The target is a DUF2642 domain-containing protein from Fictibacillus, possibly a single domain of it.

Target sequence: MGFGYDGAGWGRRRNAFSREACALLNERVQVDTVNQSYRGRLVEVCQDTLVLRVRRNDCTFRVIIRIEEIVAIFPI

Starting binder, a 115-residue nanobody: QLQLVESGGGLVQAGGSMRLSCAASRNIKNYFVGWHRQAPGKQRELVAKIAVGVLIIADSVKGRFTISRDNTKNTVYLQMNSLKVEDTAVYYCAAQRISSNAVYWGQGTQVTVSS

Modelled complex:
Amino acid sequence: MGFGYDGAGWGRRRNAFSREACALLNERVQVDTVNQSYRGRLVEVCQDTLVLRVRRNDCTFRVIIRIEEIVAIFPI
Amino acid sequence: QLQLVESGGGLVQAGGSMRLSCAASRNIKNYFVGWHRQAPGKQRELVAKIAVGVLIIADSVKGRFTISRDNTKNTVYLQMNSLKVEDTAVYYCAAQRISSNAVYWGQGTQVTVSS
């Protein structure tokens, strides 16, 4: 039952997002999802996720967000 | 109204592993569910929490702790590996509806790591 994408169209959309997101590596960004916005330094862009580093008080955190949930990403 | 029941704590030697479970009394689809811990004399701190499509984990446990979610059981798990004495604390399950200030807490479970 599986298909259906041969990969070309899906790969192009993901590649375009990844290129845009990679240009923001090491920048402070806001990432909007359908449910909530996250702010932090963009430290990784992976195949299906990206990672923000967030500092709060004396602690640092990784916020790992699936790319399919992202509505917008931009520098702040 | 949302009740959280933790299980899995106890005594373990340094370098060992332990798995905590947090069962919710109802569906947790629209919640962050996760774990905070509090060592004696210290403030309660976030360890990890998970929601659909988003995972947050403290750098102090990254690579050693893994959080996961089983929506069919409304249960969240914290797998703790390579445990250290400084991981000794009471671990509290917490659930917070996304974009809400209200937090539901479990009763806590003691994790003691001996050297």

The site consists of the target strand from C59 to R66, strand residues T33 and Y38, loop residues N35 and Q36, and helical E69. The binder's CDR2 runs along the C59 to R66 strand, pairing backbone to backbone. Numbering is sequential along each chain and follows no antibody scheme.

Every structure and binding outcome here comes from computation, with no experiment behind it.

## Variant 1: F32Q

Binder F32, in CDR1, rests against target Y38. Is F32Q positive, negative or null for affinity?

Prediction: Positive, most likely. Q32 trades that contact for a hydrogen bond to target Q36, suggesting that an amide suits this polar loop. The swap is kept.

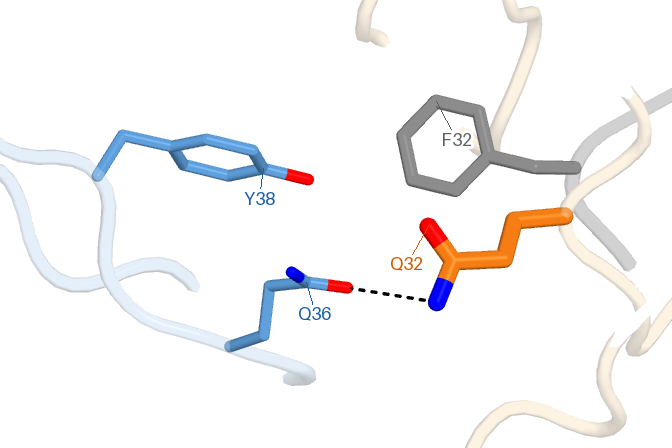
F32Q with target Q36 and Y38, the old side chain in gray, the new in orange and the target's residues in blue. Each close-up shows one of several predicted models, with close polar atoms joined by dashes; the discussion ignores those that don't recur across predictions.

## Variant 2: I56N

Binder I56, in CDR2, lies against target F61 and V63. Is the I56N variant a poorer binder than the best design so far?

Prediction: Yes, far poorer. No reliable bound arrangement emerges, probably because a polar amide is a bad match for these hydrophobic side chains.

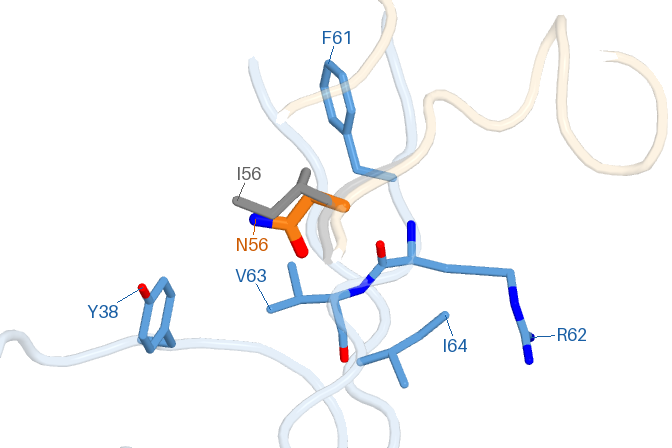
I56N overlaid on the earlier pose, with target Y38 and F61 to I64.

## Variant 3: L55S

Binder L55 touches target I64 and shares a backbone hydrogen bond with it. Could you check whether L55S binds better than the best design so far?

Prediction: No, it binds much worse, and its placement is uncertain. Serine may be too small and polar to shelter the paired backbones.

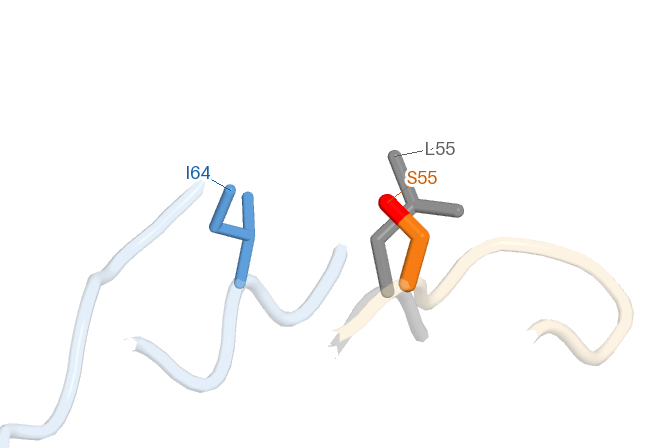
L55S overlaid on the earlier pose, with target I64.

## Variant 4: I98F+S99G

In CDR3, binder I98 touches target N35, while S99 has no consistent partner in the best design so far. In what direction, if any, would I98F+S99G move binding?

Prediction: Upward. F98 still touches N35, and G99 has no stable contact. A broader side chain or a more flexible loop might help, but this variant cannot separate the two. Both swaps carry forward.

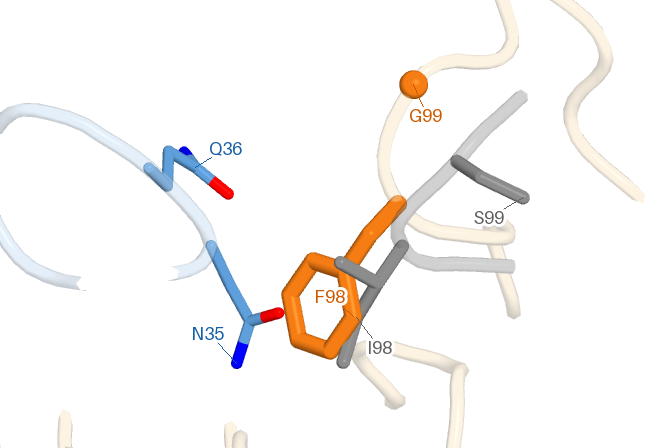
I98F+S99G with target N35 and Q36.

## Variant 5: I57D

Binder I57, in CDR2, pairs its backbone with that of target R62. Would you rate I57D positive, negative or null for affinity?

Prediction: Strongly negative, most likely. D57 keeps the hydrogen bond, so the contacts do not explain the loss. Aspartate's low preference for strands may contribute.

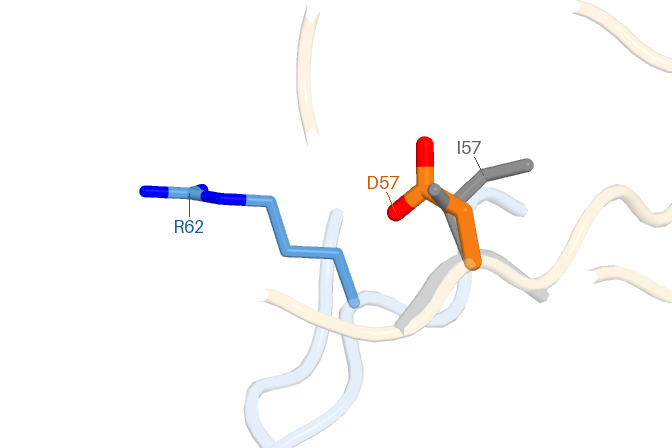
I57D with target R62.

## Variant 6: V54M

Binder V54, in CDR2, nestles against target Y38 and I65. Does V54M make a poorer binder than the best design so far?

Prediction: Yes, a much poorer one, with no dependable pose. Methionine is also hydrophobic, so its length or lack of branching is the likelier problem.

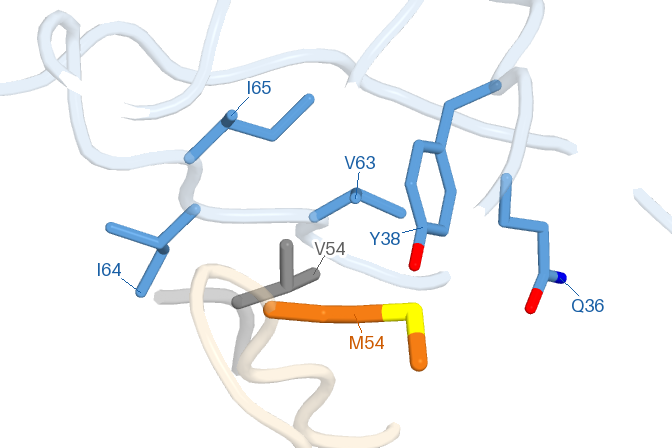
V54M overlaid on the earlier pose, with target Q36, Y38 and V63 to I65.

## Variant 7: L55D

In the best design so far, binder L55 holds target I64 through a backbone hydrogen bond alone. Is the L55D version the better binder?

Prediction: No, it is far poorer, and the complex cannot be modelled with confidence. Like serine, aspartate may support this strand pairing less well than leucine does.

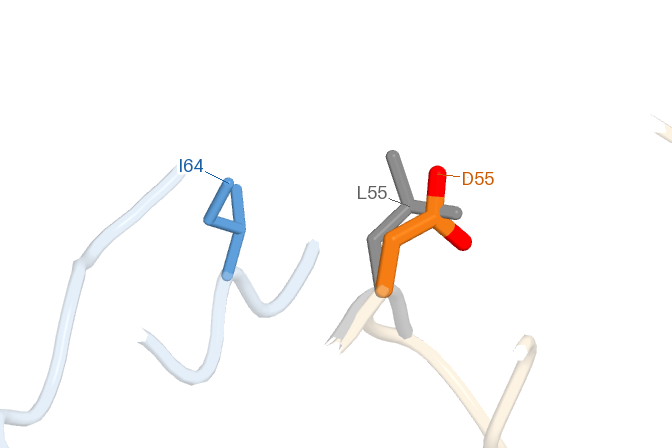
L55D overlaid on the earlier pose, with target I64.

## Variant 8: V52Y

Binder V52, in CDR2, only grazes target N35 and E69. Which way, if at all, would V52Y move binding?

Prediction: Sharply downward. The binder finds no convincing position, perhaps because there is too little room for a tyrosine ring.

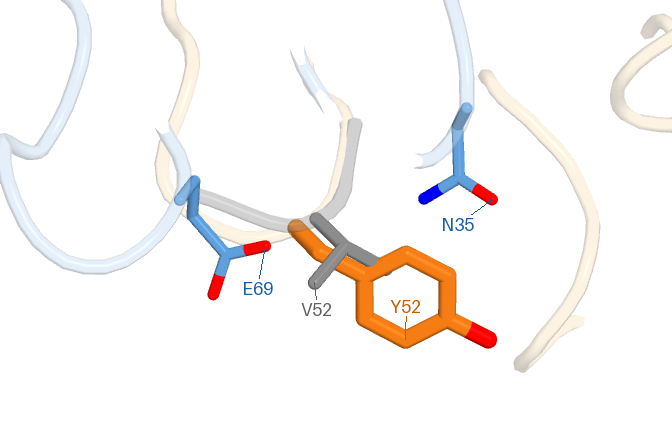
V52Y overlaid on the earlier pose, with target N35 and E69.

## Variant 9: V52G

The same binder valine, lightly touching target N35 and E69, now becomes glycine. Is V52G positive, negative or null for affinity?

Prediction: Positive, most likely. G52 just brushes N35, and binder F98 gains a contact with target Q36. Removing the side chain may let the loops settle closer, which fits the result with tyrosine. The swap is kept.

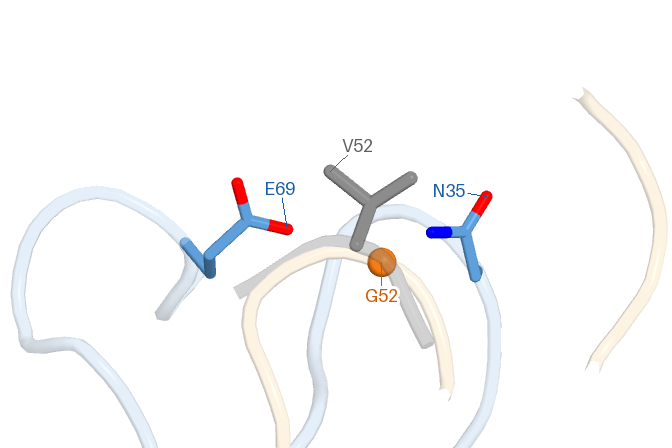
V52G with target N35 and E69.

## Variant 10: V54T

Binder V54 sits against target Y38 and I65. Is the V54T variant a poorer binder than the best design so far?

Prediction: Yes, by a wide margin, and its pose is unresolved. Threonine has nearly valine's shape but replaces a methyl with a hydroxyl, which is probably costly to bury. Taken with methionine, this suggests that both shape and hydrophobicity matter.

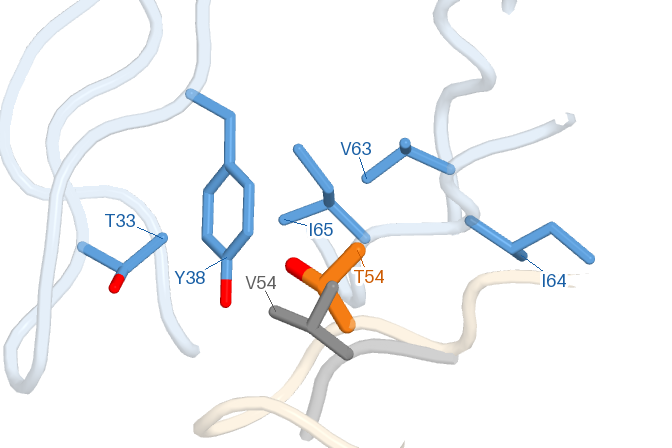
V54T overlaid on the earlier pose, with target T33, Y38 and V63 to I65.

## Variant 11: F98L

Binder F98 lies across target N35 and Q36. Can you tell whether F98L binds better than the best design so far?

Prediction: It binds worse. L98 reaches only N35, and binder Q32 loses its hydrogen bond to target Q36. The flat ring seems to cover this loop better than leucine can.

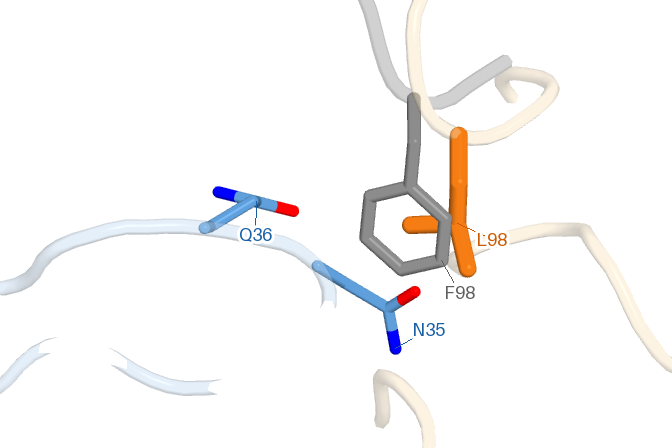
F98L with target N35 and Q36.

## Variant 12: I56P

Binder I56 meets target F61 and V63 from the middle of the paired strand. In what direction, if any, would I56P shift binding?

Prediction: Steeply downward, leaving no trustworthy pose. Proline probably distorts the strand and, like asparagine, fails to replace isoleucine's hydrophobic fit.

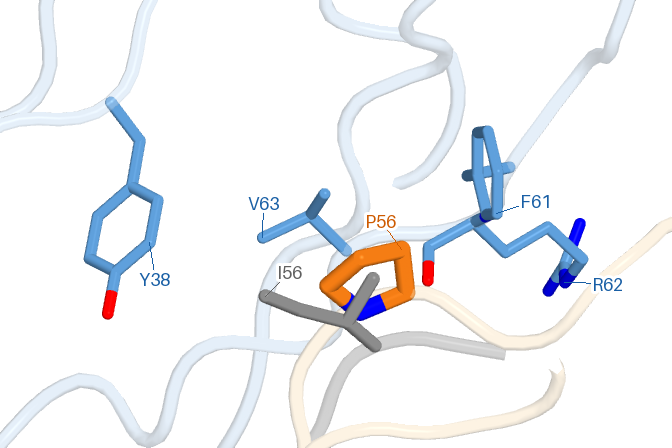
I56P overlaid on the earlier pose, with target Y38 and F61 to V63.

## Variant 13: F98S

The ring of binder F98 contacts target N35 and Q36. How does F98S rate for affinity: positive, negative or null?

Prediction: Strongly negative, most likely. S98 makes no lasting contact with the target. The order of phenylalanine, then leucine, then serine suggests that side-chain surface counts here.

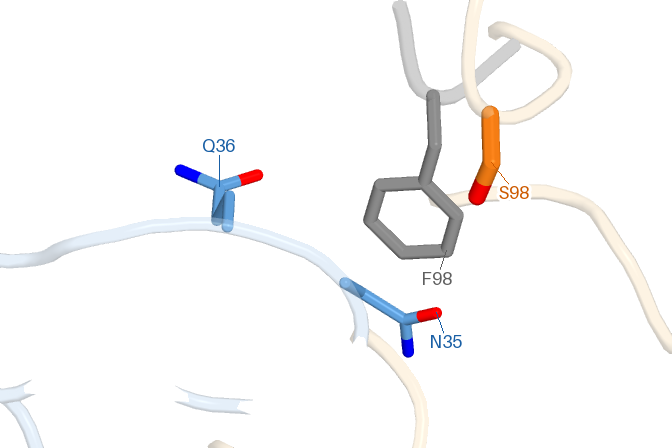
F98S with target N35 and Q36.

## Variant 14: A51S

Binder A51, in CDR2, makes glancing contact with target Q36 and Y38. Is A51S a poorer binder than the best design so far?

Prediction: Yes, a poorer binder. S51 skims the same residues, but the hydrogen bond from binder Q32 to target Q36 disappears. The added hydroxyl may disturb that neighboring pair.

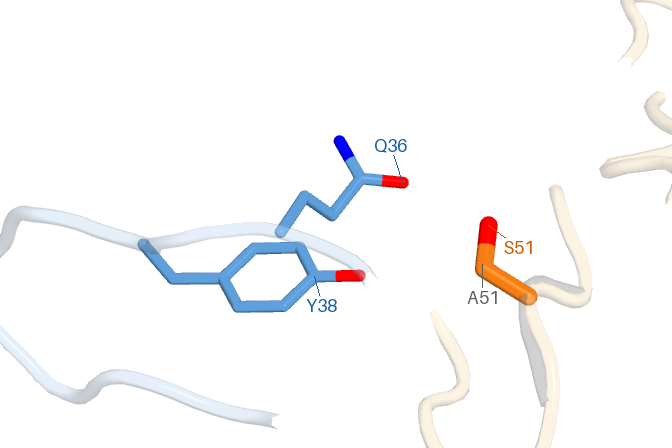
A51S with target Q36 and Y38.

## Variant 15: G53I+A58L

In CDR2, binder G53 shares a backbone hydrogen bond with target R66, and binder A58 touches target F61. Would you expect G53I+A58L to bind better than the best design so far?

Prediction: No, it binds far worse. I53 touches target R66 and E69 but loses the backbone bond, while L58 touches target C59 and F61. The lost bond may outweigh the added packing, though neither swap is tested alone.

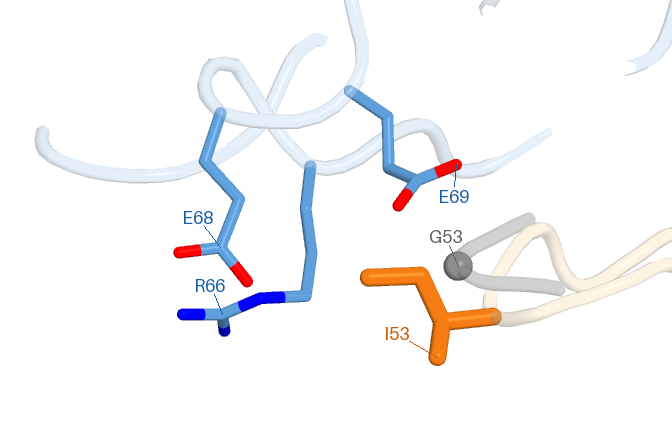
G53I with target R66, E68 and E69.

## Variant 16: L55F+I56R

Binder L55 pairs with the backbone of target I64, and binder I56 rests on target F61 and V63. Which way, if at all, would L55F+I56R move binding?

Prediction: Far downward, with no well-defined complex. A charge on the hydrophobic patch is a plausible cause, given the other swaps at binder position 56, but the share due to L55F is unknown.

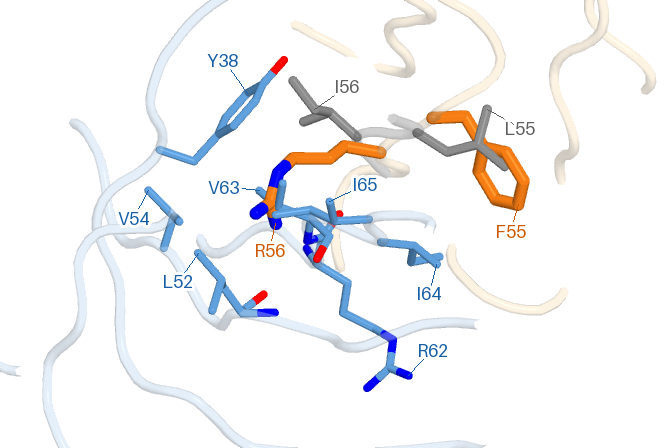
L55F+I56R overlaid on the earlier pose, with target residues including Y38 and R62 to I65.

## What the target wants

The best design overall is variant 9, which carries F32Q+V52G+I98F+S99G. It has a confidently modelled interface and is predicted to bind far better than the start.

Final sequence: QLQLVESGGGLVQAGGSMRLSCAASRNIKNYQVGWHRQAPGKQRELVAKIAGGVLIIADSVKGRFTISRDNTKNTVYLQMNSLKVEDTAVYYCAAQRFGSNAVYWGQGTQVTVSS

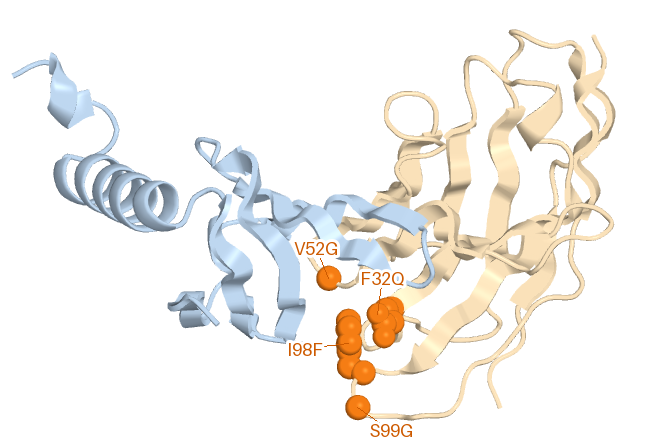
The final complex, with the target pale blue, the binder pale orange and the side chains that differ from the start as orange spheres.

The predictions favor an intact strand pairing, in which binder G53, L55, I57 and D59 bond to the backbone of target R66, I64, R62 and T60, respectively. Along it they favor branched hydrophobic side chains: binder V54 against target Y38 and I65, binder I56 against target F61 and V63, and leucine and isoleucine retained at 55 and 57.

Near the target's N35 and Q36 loop, they favor a hydrogen-bonding glutamine at binder position 32, alanine at 51, glycine at 52 and a broad aromatic ring at 98. Glycine at 99 is carried along, its own effect unknown.

They disfavor polar swaps across binder positions 54 to 57, methionine at 54, proline at 56, bulk at 52, a hydroxyl at 51, smaller side chains at 98, and enlarging 53 and 58 together.